Q: How does an antibody grip a site where charged helical side chains surround a short loop with exposed backbone and a little hydrophobic surface? That is the problem posed by the HTH-type transcriptional regulator ImmR.

The target sequence is: MHSSSVEDQDRLRLAERLRDAREYVGLSQDEVAHALGVSRPAVTNIESGNRKVEATELSKLAKLYRKSMEYLMTGRDPAPSGPTQLAFLARAVNGLSQQDIDEVARFAEFLKHKGQ

The starting antibody Fv is: VH: EVQLLESGGGLVQPGGSLRLSCAASGFTFSEYHMSWVRQAPGKGLEWVSSIKYSGSSTYYADSVKGRFTISRDNSKNTLYLQMNSLRAEDTAVYYCARLGGPGPEATYDLDVWGQGTTVTVSS VL: QAVLTQPASLSASPGASASLTCTLRSGYNVGNYFIYWYQQKPGSPPQYLLRYLDDSIKQQGSGVPSRFSGSKDASANAGILLISGLQSEDEADYYCMIARSLILVFGGGTKLTVL

A: It has to replace the water around those groups with suitable partners. All structures and binding changes here are computed for each variant, not measured. HC and LC mark the antibody's heavy and light chains, each numbered sequentially, and residues with neither label belong to ImmR.

Q: HC Glu105, in CDR-H3, forms a salt bridge with Arg40, rests against it and Gln29, and hydrogen-bonds to the Asp30 backbone. What does HC Glu105→Asn do to binding?

A: Predicted binding becomes stronger, and this mutant becomes the template. The asparagine bonds to the backbones of Gln29 and Asp30 and to the Asp30 side chain, while still touching Arg40. A neutral amide probably suits the acidic Asp30 better, even at the cost of a salt bridge.

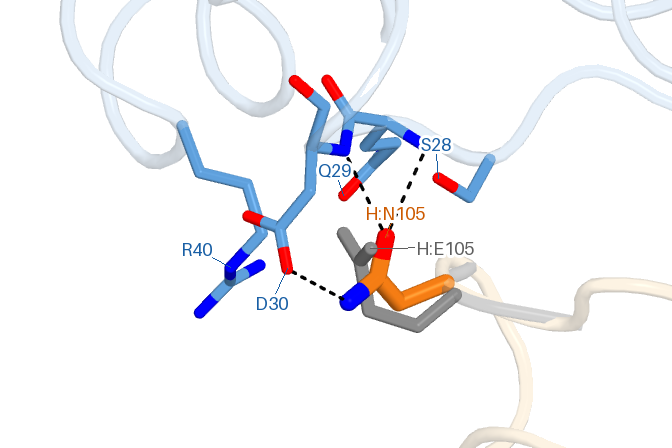
HC Glu105→Asn is shown with the old side chain gray, the new one orange, and ImmR Gln29, Asp30 and Arg40 blue. Only one of the repeated predictions is pictured each time, with dashes for its possible hydrogen bonds; the text goes by what most predictions agree on, which may be fewer bonds.

Q: LC Asn32, in CDR-L1, lies against Arg66. Could LC Asn32→Asp give a tighter hold?

A: No, the modelled hold stays similar, so the template stands. The aspartate only grazes Arg66, which may be why the opposite charges bring no benefit.

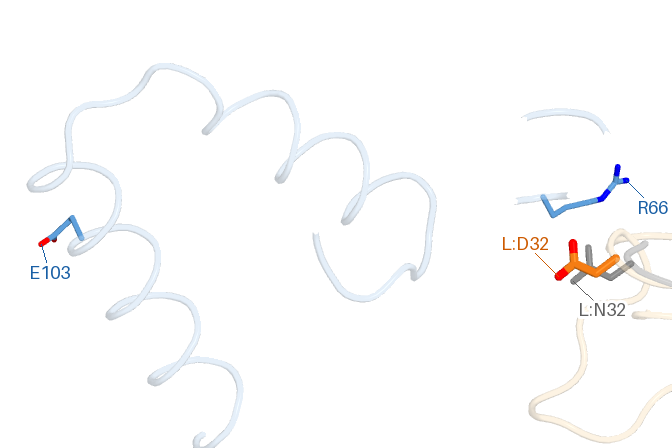
LC Asn32→Asp is shown with Arg66 and Glu103.

Q: HC Tyr108, in CDR-H3, covers Gly26. Does HC Tyr108→Leu make the antibody stick better?

A: No, predicted binding stays roughly where it was. The pose shifts, but leucine also covers Gly26, suggesting that this contact needs no aromatic ring.

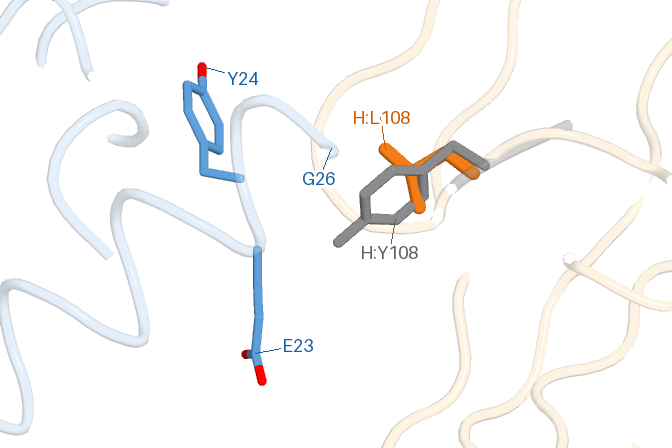
HC Tyr108→Leu appears with Glu23, Tyr24 and Gly26.

Q: HC Asn105 bonds to Gln29 and Asp30, and HC Tyr108 meets Gly26. Would HC Asn105→Phe with HC Tyr108→Phe leave binding unaffected?

A: No, binding is predicted to drop sharply. HC Phe108 still meets Gly26, and HC Phe105 touches Asp30 and Arg40, but the amide's hydrogen bonds are gone. Their loss is the likeliest cause, though neither substitution is tested alone.

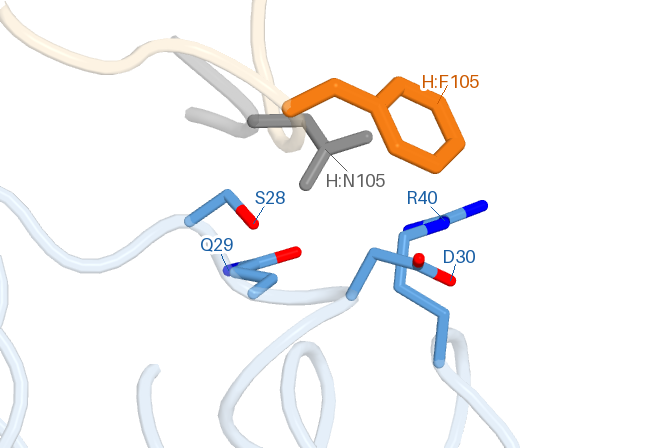
HC Asn105→Phe is drawn with Gln29, Asp30 and Arg40.

Q: LC Arg51, a framework residue, makes a salt bridge with Glu31. Does binding get worse or better with LC Arg51→Gly?

A: Far worse, by the prediction. The mutant cannot be placed reliably on ImmR, so its contacts are unknown. Glycine removes the charge pair and may also loosen the framework.

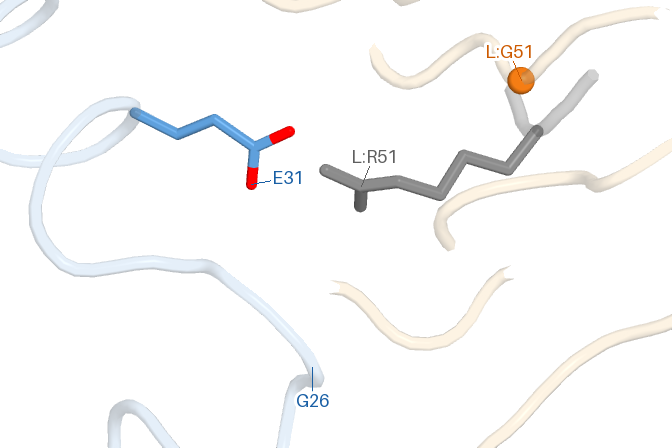
LC Arg51→Gly is shown with Gly26 and Glu31.

Q: In CDR-L1, LC Tyr28 touches Arg106 and bonds through its backbone to Gln99, while LC Tyr33 bonds to Glu103 and Arg106. Would LC Tyr28→His plus LC Tyr33→Arg give me a better binder?

A: No, a worse one is expected. The pose shifts, with the histidine just brushing Tyr24 and the arginine lying against Tyr24 and bonding to its backbone. HC Pro104 also loses its bond to Arg22. The new contacts apparently fail to repay the old, but the blame cannot be divided.

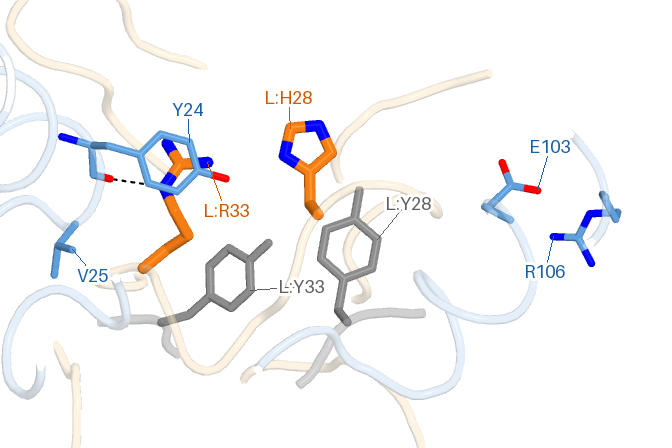
LC Tyr28→His and LC Tyr33→Arg appear with Tyr24, Glu103 and Arg106.

Q: LC Arg100, in CDR-L3, leans on Tyr24, hydrogen-bonds to it and pairs with Glu103. What follows from LC Arg100→Tyr?

A: Computed binding is essentially unchanged. Tyrosine keeps only the packing against Tyr24, so the arginine's polar contacts seem dispensable.

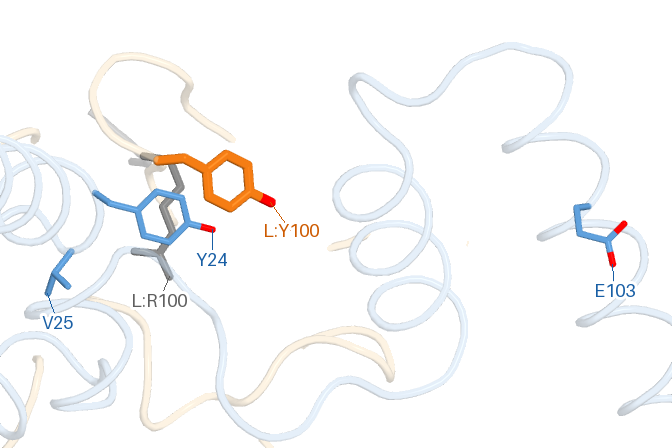
LC Arg100→Tyr is drawn with Tyr24, Val25 and Glu103.

Q: Could LC Tyr28→Ala, at the Gln99 and Arg106 contact, together with LC Arg100→Phe, at the Tyr24 and Glu103 contact, tighten the hold?

A: No, the predicted hold is looser. Phenylalanine stays against Tyr24, but alanine finds no lasting partner. Since tyrosine is tolerated at LC position 100, losing LC Tyr28 is the more plausible cause, although this pair does not prove it.

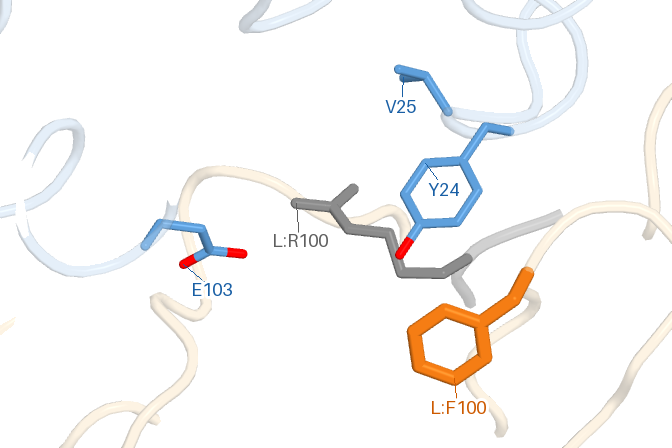
LC Arg100→Phe is shown with Tyr24, Val25 and Glu103.

Q: Back in CDR-H3, HC Asn105 holds Gln29 and Asp30, and HC Tyr108 covers Gly26. Does HC Asn105→Gln with HC Tyr108→Leu improve binding?

A: No, modelled binding stays about level, and the template is kept. Glutamine preserves the hydrogen bonds to Gln29 and Asp30, and leucine covers Gly26. This supports the idea that the amide matters more than side-chain length at HC position 105.

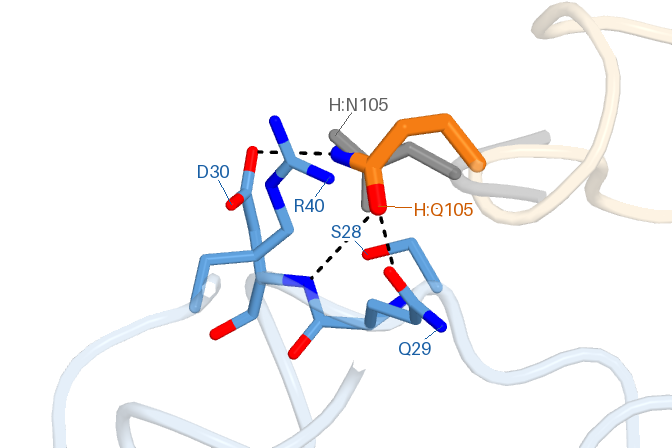
HC Asn105→Gln appears with Gln29, Asp30 and Arg40.

Q: LC Phe34, in CDR-L1, sits on Gly26 and Leu27 in the target's loop. Is it true that LC Phe34→Ile makes no difference?

A: No, predicted binding rises, and this substitution joins HC Asn105 in the template. Isoleucine touches only Leu27. Elsewhere, HC Pro104 settles against Gln29, HC Tyr108 bonds to the Glu23 backbone, and LC Ser101 pairs backbone to backbone with Tyr24. LC Arg100 loses its bonds to Tyr24, and HC Asn105 leaves Arg40. The smaller side chain may let neighbouring loops seat better.

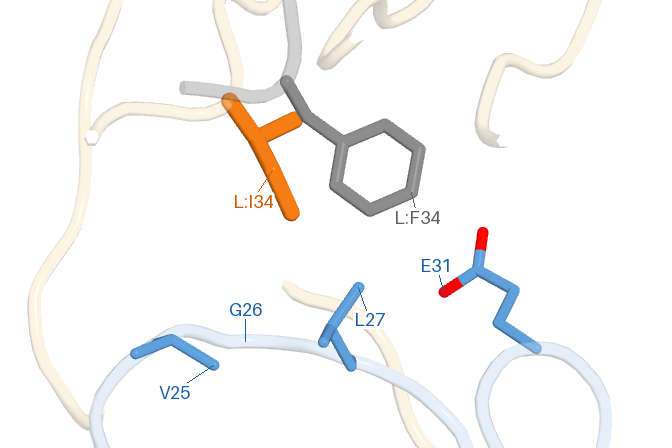
LC Phe34→Ile is drawn with Val25, Gly26, Leu27 and Glu31.

Q: In this template, HC Lys52 of CDR-H2 forms a salt bridge with Glu23. Is HC Lys52→Leu better or worse?

A: Worse, according to the prediction. Leucine makes no consistent contact with ImmR, and the lost charge pair probably accounts for the decline.

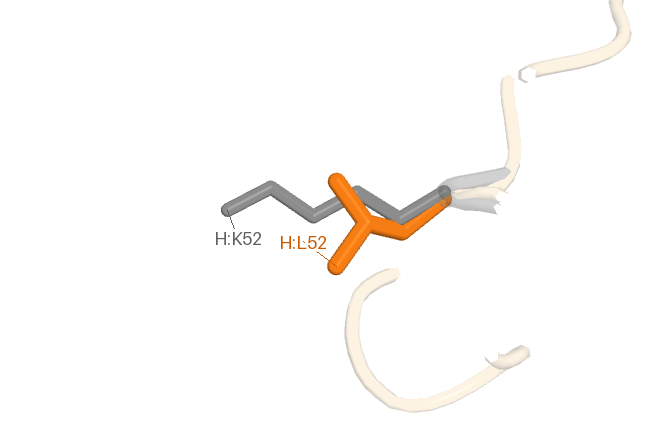
HC Lys52→Leu is shown with the old binder laid onto the new pose and no target residue close enough to draw.

Q: HC Tyr108 now touches Glu23 and Gly26 and bonds to the Glu23 backbone, while LC Ile57, in CDR-L2, contacts Leu27 and Glu31. Would ordering HC Tyr108→Gly with LC Ile57→Phe get me a better binder?

A: No, a much worse one is predicted. Phenylalanine keeps those contacts and adds Ala35 and Leu64, but glycine holds nothing steadily, the pose shifts, and LC Ile34 comes off Leu27. Stripping the HC side chain, crowding Leu27, or both could be responsible.

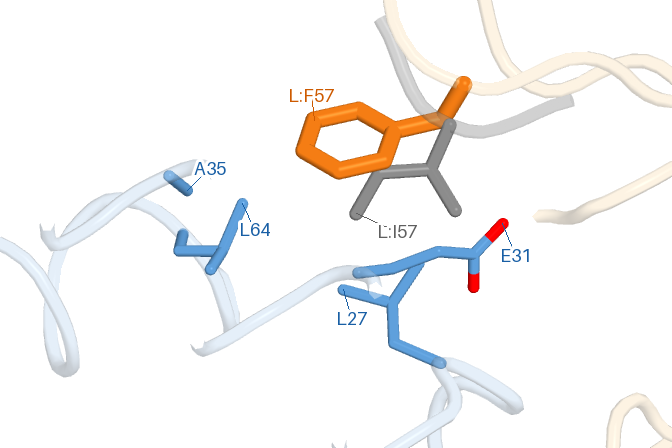
LC Ile57→Phe appears with Leu27, Glu31, Ala35 and Leu64.

Q: HC Pro104, in CDR-H3, rests on Gln29 and bonds through its backbone to Arg22. What is the consequence of HC Pro104→Ile?

A: Computed binding becomes weaker. The pose shifts, yet both contacts survive, so they do not explain the result. Proline's rigidity may help shape the loop.

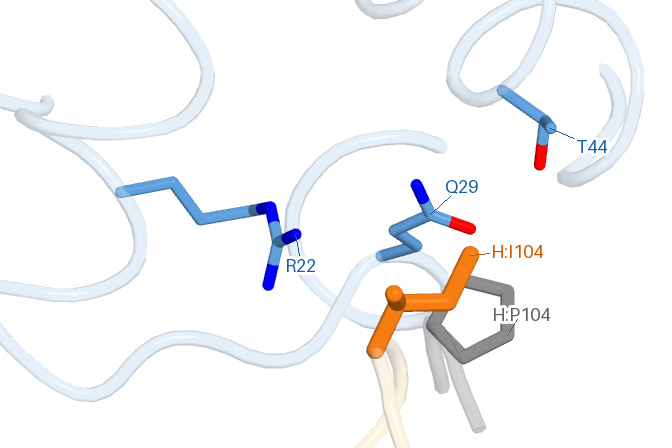
HC Pro104→Ile is drawn with Arg22, Gln29 and Thr44.

Q: Could HC Lys52→Ser, putting a small polar residue where lysine pairs with Glu23, give a tighter hold?

A: No, the modelled hold loosens. Serine also lacks a stable contact. With both a hydrophobic and a polar replacement falling short, lysine's charge and reach look important.

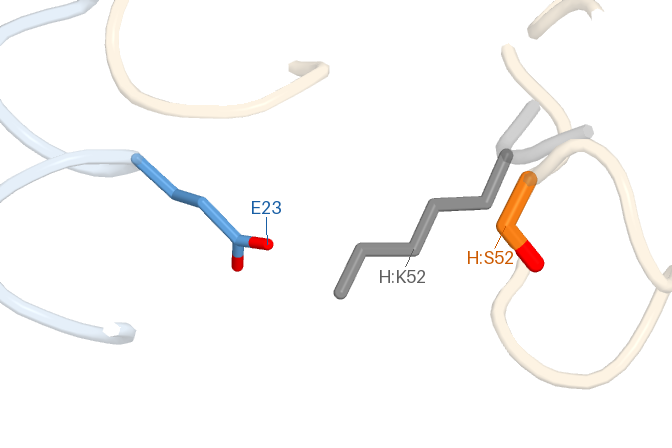
HC Lys52→Ser is shown with Glu23.

Q: HC Tyr108 contacts Glu23 and Gly26, and LC Ser101, in CDR-L3, shares a backbone hydrogen bond with Tyr24. Does HC Tyr108→Arg with LC Ser101→Tyr make the antibody stick better?

A: Yes, predicted binding improves, and both enter the template. In a shifted pose, arginine retains the Glu23 backbone bond and the Gly26 contact. Tyrosine keeps the backbone bond, spreads across Asp20, Glu23 and Tyr24, and hydrogen-bonds to Asp20. Wider coverage and a positive charge near this acidic helix may both help, but neither substitution is isolated.

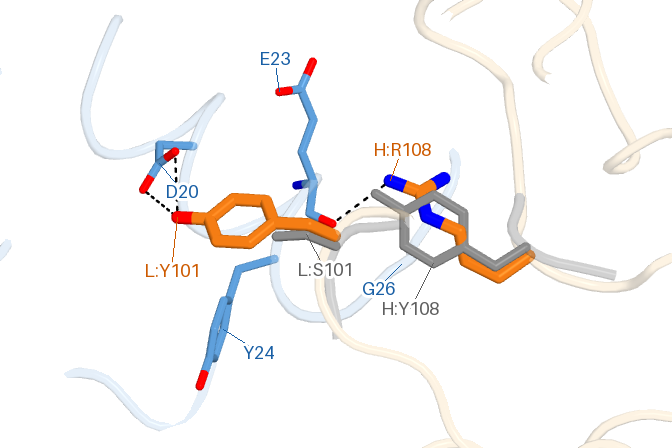
HC Tyr108→Arg and LC Ser101→Tyr appear with Asp20, Glu23, Tyr24 and Gly26.

Q: Which design comes out best overall?

A: The one combining HC Glu105→Asn, HC Tyr108→Arg, LC Phe34→Ile and LC Ser101→Tyr. It is predicted to bind far better than the starting antibody, and its interface is modelled with confidence.

Its sequence is: VH: EVQLLESGGGLVQPGGSLRLSCAASGFTFSEYHMSWVRQAPGKGLEWVSSIKYSGSSTYYADSVKGRFTISRDNSKNTLYLQMNSLRAEDTAVYYCARLGGPGPNATRDLDVWGQGTTVTVSS VL: QAVLTQPASLSASPGASASLTCTLRSGYNVGNYIIYWYQQKPGSPPQYLLRYLDDSIKQQGSGVPSRFSGSKDASANAGILLISGLQSEDEADYYCMIARYLILVFGGGTKLTVL

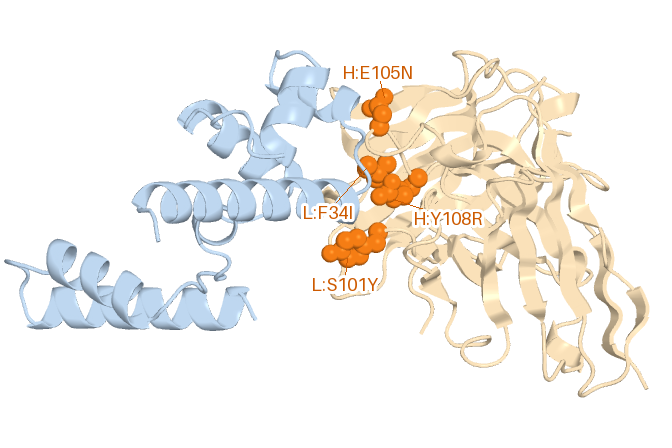
The whole final complex shows ImmR in pale blue and the antibody in pale orange, with side chains that differ from the start as orange spheres.

Q: What does this target want from a binder?

A: The predictions favor a neutral amide at HC position 105, bonding to Gln29 and Asp30, with HC Pro104 beside it. Around Leu27 they favor compact hydrophobic side chains, as in LC Ile34 and the retained LC Ile57. They also favor keeping the positive charges of LC Arg51, opposite Glu31, and HC Lys52, although the latter's bridge to Glu23 is not among the final contacts. Along the stretch from Asp20 to Gly26, they prefer HC Arg108 and LC Tyr101 as a pair, while either arginine or tyrosine at LC position 100 can cover Tyr24.

They argue against removing the charge of LC Arg51 or HC Lys52, and against exchanging the proline for isoleucine. Less certainly, because the evidence comes from paired substitutions, they disfavor phenylalanine at HC position 105 or LC position 57, glycine at HC position 108, and replacing the CDR-L1 tyrosines.